Varying a nanobody against acylphosphatase

The target is acylphosphatase from Paucilactobacillus nenjiangensis: MESIKITVTGRVQHVGFRWSVASLAQRLNIKGFVKNLPNGDVYIEAEGPTSMIAEFTKRVQNGPTPLASVEYVDVVNQPLQSFIDFQIR

The starting nanobody, numbered sequentially along its chain, is: QVQLVESGGGLVQAGGSLRLSCAASGFTSPIKMVWWYRQAPGKEREWVAAILVEDGSTWYADSVKGRFTISRDNAKNTVYLQMNSLKPEDTAVYYCNVFTQSPSGSVKDYWGQGTQVTVSA

Predicted starting complex, target first:
Amino acid sequence: MESIKITVTGRVQHVGFRWSVASLAQRLNIKGFVKNLPNGDVYIEAEGPTSMIAEFTKRVQNGPTPLASVEYVDVVNQPLQSFIDFQIR
Amino acid sequence: QVQLVESGGGLVQAGGSLRLSCAASGFTSPIKMVWWYRQAPGKEREWVAAILVEDGSTWYADSVKGRFTISRDNAKNTVYLQMNSLKPEDTAVYYCNVFTQSPSGSVKDYWGQGTQVTVSA
Repeated sequence: MESIKITVTGRVQHVGFRWSVASLAQRLNIKGFVKNLPNGDVYIEAEGPTSMIAEFTKRVQNGPTPLASVEYVDVVNQPLQSFIDFQIR
Repeated sequence: QVQLVESGGGLVQAGGSLRLSCAASGFTSPIKMVWWYRQAPGKEREWVAAILVEDGSTWYADSVKGRFTISRDNAKNTVYLQMNSLKPEDTAVYYCNVFTQSPSGSVKDYWGQGTQVTVSA
């Protein structure tokens, strides 16, 4: 089990990005949340099995929807948060 | 009991049209977002179109833009995909993917069983 914080920079708001992230999280059994930041970035906290977290991060970086243009992804590990579901905030 | 029923698939000649439906029932949380995906034999499932229920915003993959239109009947919890100027490369099983959000912010998604679309040359 691993928990990470992800900040996504690019054309990532107002293109269904948060919903695409939530869909991916459900498919990979990832818990956590996603939210828009005031500066135009998208912020994610994701928790799950290490292999699923690796796949989740890869797909987020590649743009989980064709409408998004991901330019930069910053990933930081964190202690387990014990999330029980995945939310859009 | 949650149900998603896709319908409207079939066999059509190139240049023809089909209208797919995704009818949702039994959901206890509001539906917030609906996507259409498709999967051709031997290929990965690919995203086609999306609609955000809140404001009716729509998005399309480049491969279908200008030919396909996603819409929603507000009264019926039904989403449509109008497919015009169909090409053989549109041949696939089409799936609807429905997202709900609870008042606490929790998101769940659901998939239909799919409907086959076959476009002959």

All structures and binding changes here come from a model's predictions for each variant, and none is measured.

Predicted binding after S104H is about the same. The serine, in the binder's CDR3 loop, only grazes target Q87, while histidine gains a backbone hydrogen bond to it. That brings no clear benefit, and the starting design remains the incumbent.

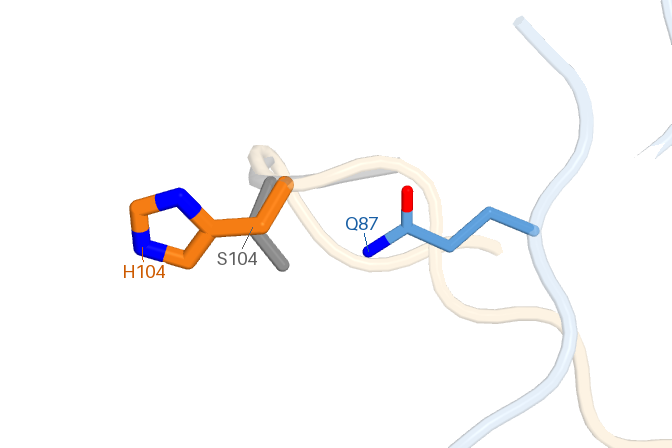
S104H beside target Q87, with the old side chain gray, the new one orange and the target blue. Dashes in these pictures mark polar contacts in a single prediction; only those that persist from model to model count as bonds in the text.

The variant combining Q101Y and K108H, both in CDR3, looks like a worse binder than the incumbent in the model. Q101 rests on target W19 and hydrogen-bonds to the backbone of I88, while K108 just brushes target Q26. The variant has no reliable pose. Losing the glutamine's bond is a plausible cause, though neither substitution is tested alone.

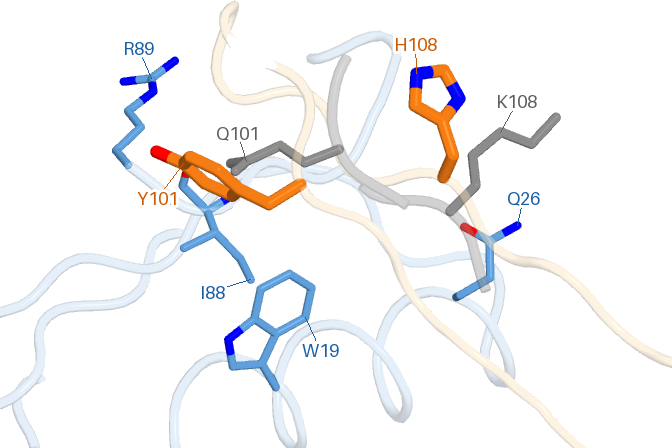
Q101Y and K108H with target W19, Q26, I88 and R89.

With S104R, the predicted affinity stays about where it was. Arginine forms a salt bridge with target D85 that serine lacked, while binder W59 loses contact with target V15. Position 104 appears tolerant, and the serine stays.

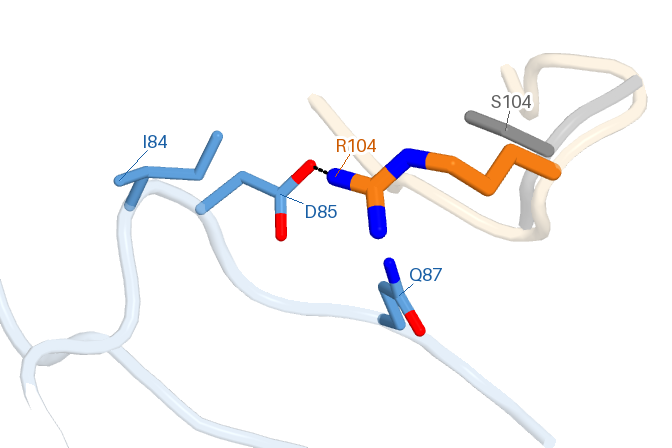
S104R with target I84, D85 and Q87.

The F99T variant is predicted to be a weaker binder than the incumbent. This CDR3 phenylalanine lies against W19 and S23 on a target helix, and with threonine the model cannot place the binder with confidence. A short, polar side chain probably covers that surface poorly.

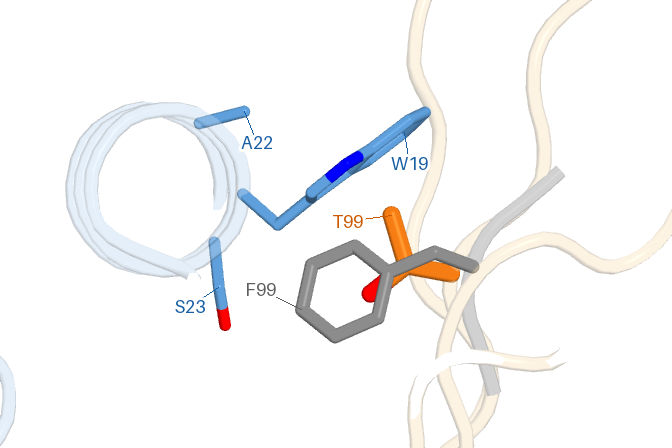
F99T with target W19, A22 and S23.

The F99L variant's modelled grip is hardly tighter or looser than before. Leucine keeps the contacts with target W19 and S23, while binder V107 trades W19 for Q26 and F86. A sizeable hydrophobic side chain seems sufficient, even without a ring. The incumbent keeps F99.

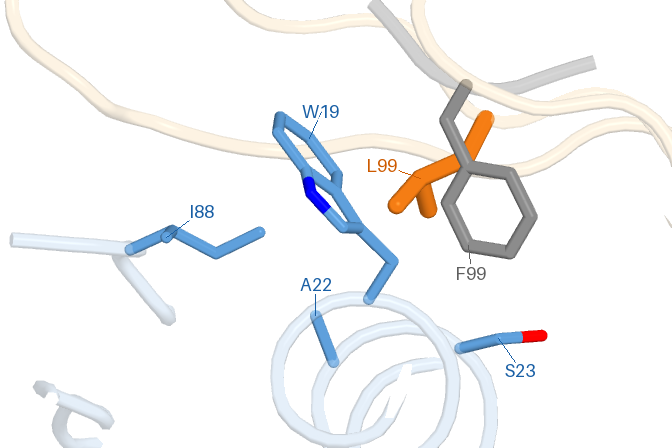
F99L with target W19, A22, S23 and I88.

Should N97K be adopted, the target is expected to be held about equally tightly. The asparagine at the base of CDR3 scarcely reaches target S23, whereas the longer lysine hydrogen-bonds to it. The bond makes no evident difference, and N97 stays.

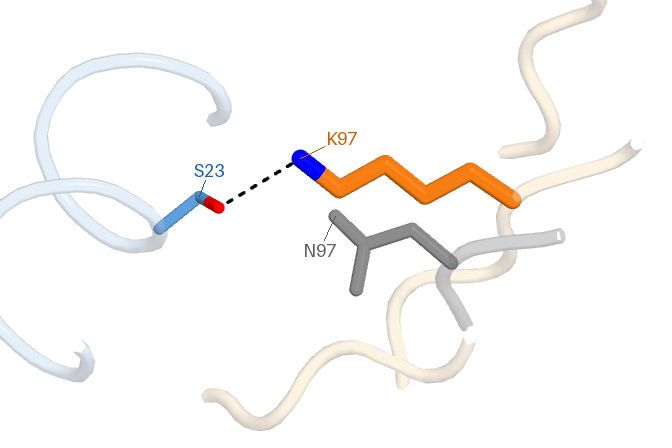
N97K beside target S23.

Computed binding after S106A is essentially unchanged. The CDR3 serine both touches target D85 and hydrogen-bonds to it, and alanine keeps only the touch. The hydroxyl therefore looks dispensable, although the incumbent retains it.

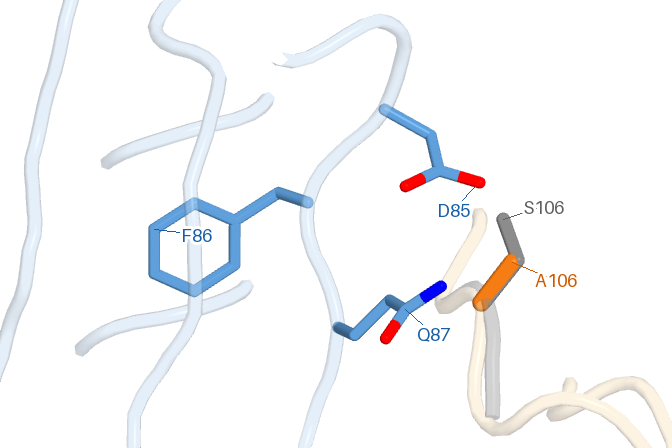
S106A with target D85, F86 and Q87.

The variant pairing W35Q with G105N is predicted to be a far better binder than the incumbent. In CDR1, a tryptophan resting on target S20 gives way to a glutamine that hydrogen-bonds to S23. In CDR3, asparagine preserves the glycine's backbone-to-backbone bond with target I88.

Other contacts shift too. Binder Y37 gains a hydrogen bond to target S23, and binder W59 leaves V15 to touch G16 and hydrogen-bond to T65, while binder V107 loses A22. Trading a bulky ring for a polar side chain may let the nanobody sit better against the helix, but the credit cannot be divided. Both substitutions are carried forward.

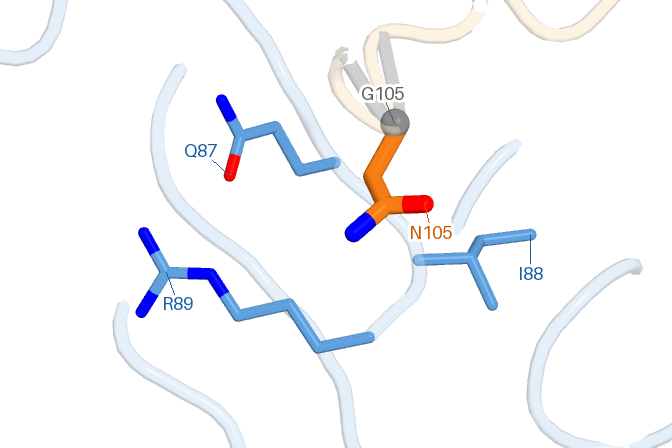
G105N with target Q87, I88 and R89.

With N105D and V107D together, the predicted affinity falls sharply. In the incumbent, these CDR3 residues make backbone bonds to target I88 and F86, respectively, and the valine also nestles against W19, F86 and I88. The variant yields no dependable pose. Burying a charge among those hydrophobic residues, near the acidic target D85, is probably costly, though either substitution could be responsible.

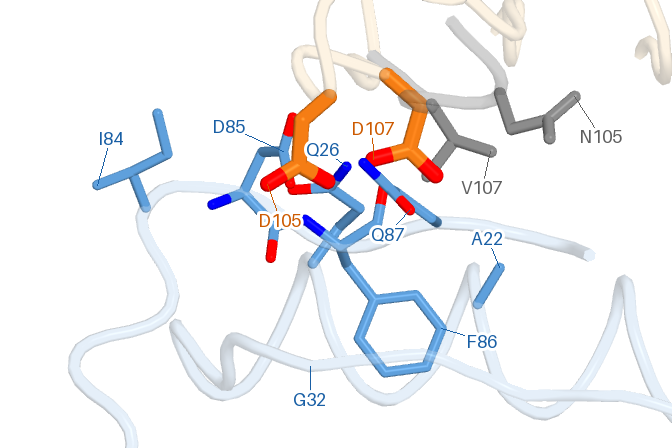
V107D and N105D laid onto the earlier design's pose, with target residues including A22, Q26, D85, F86 and Q87.

The D109A variant is computed to be a weaker binder than the incumbent. This CDR3 aspartate now forms a salt bridge with target R27 and touches Q26. Alanine keeps only the Q26 contact, and binder W59 also loses its hold on target T65. The missing charge pair is the likeliest explanation.

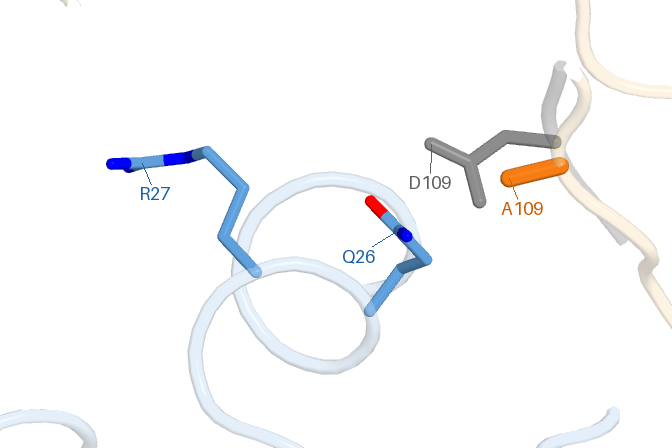
D109A with target Q26 and R27.

The M33V variant's predicted grip is far looser than before. The CDR1 methionine lies against target W19, and with valine no trustworthy pose emerges. A long, flexible side chain can mould itself to a tryptophan ring, which the short, branched valine may be unable to do.

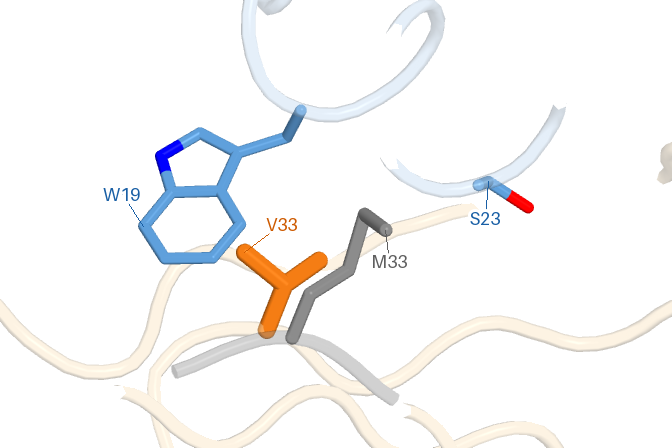
M33V with target W19 and S23.

Should T58L and N97S be adopted, the target is expected to be held far more weakly. T58, in CDR2, only skims target L67, and binder N97 has just a glancing contact with target R27. The variant's pose is uncertain, and such marginal contacts explain neither the size of the loss nor which substitution causes it.

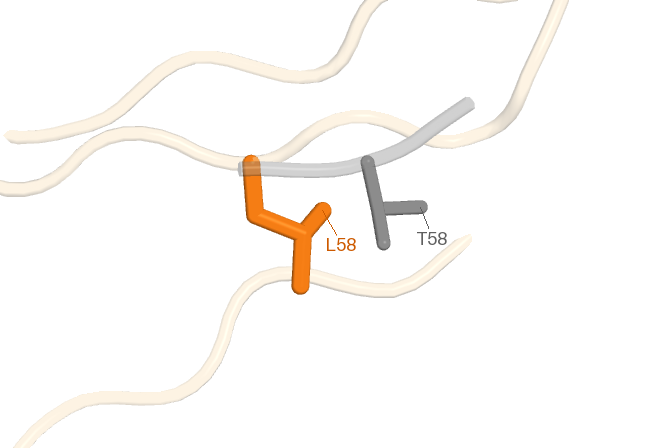
T58L, with no target residue close enough to be drawn.

Predicted binding after N105R is much weaker. Arginine keeps the backbone bond to target I88 and adds contacts with Q87 and R89, but binder V107 loses target W19 and binder W59 stops resting on T65. A long, positive side chain beside the target's own R89 may repel it and unsettle the fit.

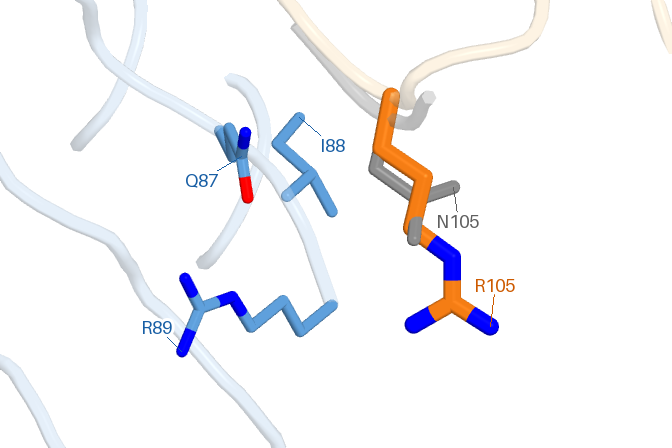
N105R with target Q87, I88 and R89.

In the model, the K32R variant looks like neither a better nor a worse binder than the incumbent. Both long, positive side chains reach from CDR1 to lie on target W19. Binder Y37 loses its hydrogen bond to target S23 without apparent cost, and the lysine stays.

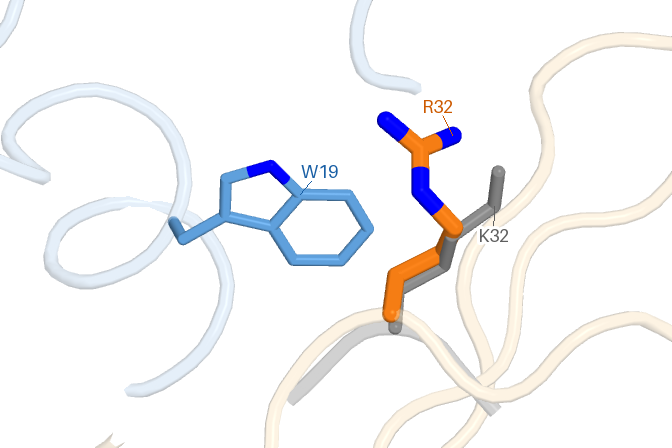
K32R beside target W19.

With F99L, now in the background of Q35 and N105, the predicted affinity rises. Leucine keeps the phenylalanine's contacts with target W19, A22 and S23 but gives up Q26, while binder V107 regains A22 and loses its packing against F86. The smaller side chain may suit the rearranged interface better. This substitution was neutral in the starting design, so its value evidently depends on its surroundings. It joins the incumbent.

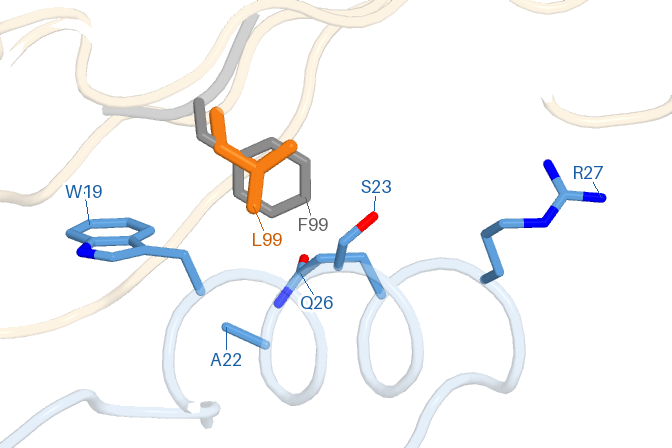
F99L with target W19, A22, S23, Q26 and R27.

The K32G variant is predicted to be a stronger binder than the incumbent. Lysine leans on target W19, whereas glycine hardly meets it, so the contacts do not explain the gain. Since arginine did no better than lysine, shedding bulk or positive charge, or freeing the CDR1 backbone, might be what helps. K32G is carried forward.

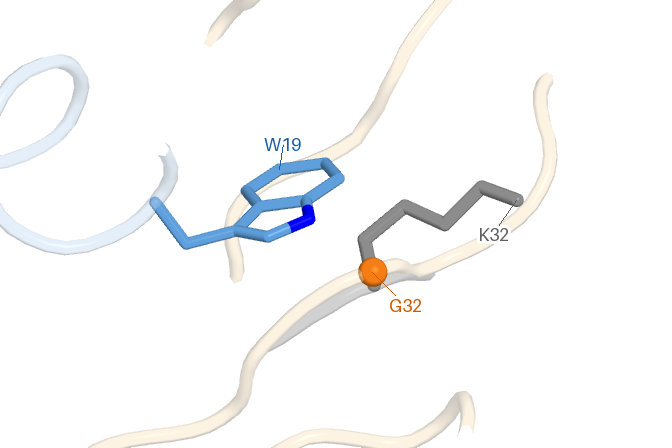
K32G beside target W19.

The D109N variant's modelled grip is much looser than before. Asparagine still touches target Q26, but the salt bridge to R27 disappears, as does binder W111's contact with that arginine. Asparagine is close to aspartate in size but uncharged, so this result and D109A both suggest that the negative charge matters. D109 stays.

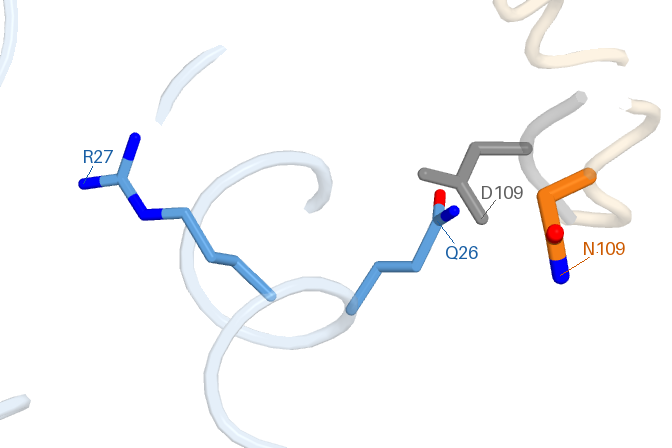
D109N with target Q26 and R27.

The best design carries K32G, W35Q, F99L and G105N. It has a confidently modelled interface and is predicted to bind far better than the starting nanobody.

Its sequence is: QVQLVESGGGLVQAGGSLRLSCAASGFTSPIGMVQWYRQAPGKEREWVAAILVEDGSTWYADSVKGRFTISRDNAKNTVYLQMNSLKPEDTAVYYCNVLTQSPSNSVKDYWGQGTQVTVSA

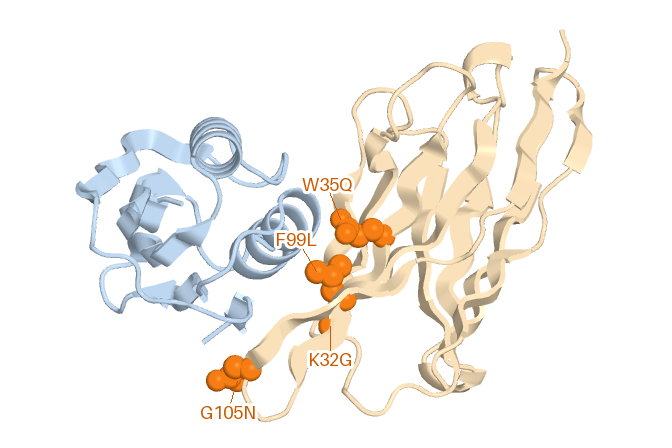
The final complex, with the target pale blue, the binder pale orange and the side chains that differ from the start as orange spheres.

Against this target, the predictions favor hydrophobic cover around W19, supplied by binder M33, L52, L99 and V107. Methionine is preferred to valine at 33, and leucine suits 99, where threonine fares poorly. Nearby, binder position 32 does better as glycine than as lysine. Glutamine at 35 offers target S23 a hydrogen bond, although its predicted benefit is seen only together with N105.

Along the target's F86 to I88 stretch, the favored designs keep the backbone bonds made by binder N105 and V107, and the bond from Q101 to I88. They also hold a negative charge at binder position 109 opposite target R27, and the aromatic W59 against target G16 and T65 to L67. Binder positions 104 and 106 tolerate the changes tried, with little to gain from extra polar contacts at 104.

The predictions argue against neutralizing D109, placing arginine at 105, or putting aspartate at both 105 and 107. They also disfavor Q101Y with K108H and T58L with N97S, though only as pairs.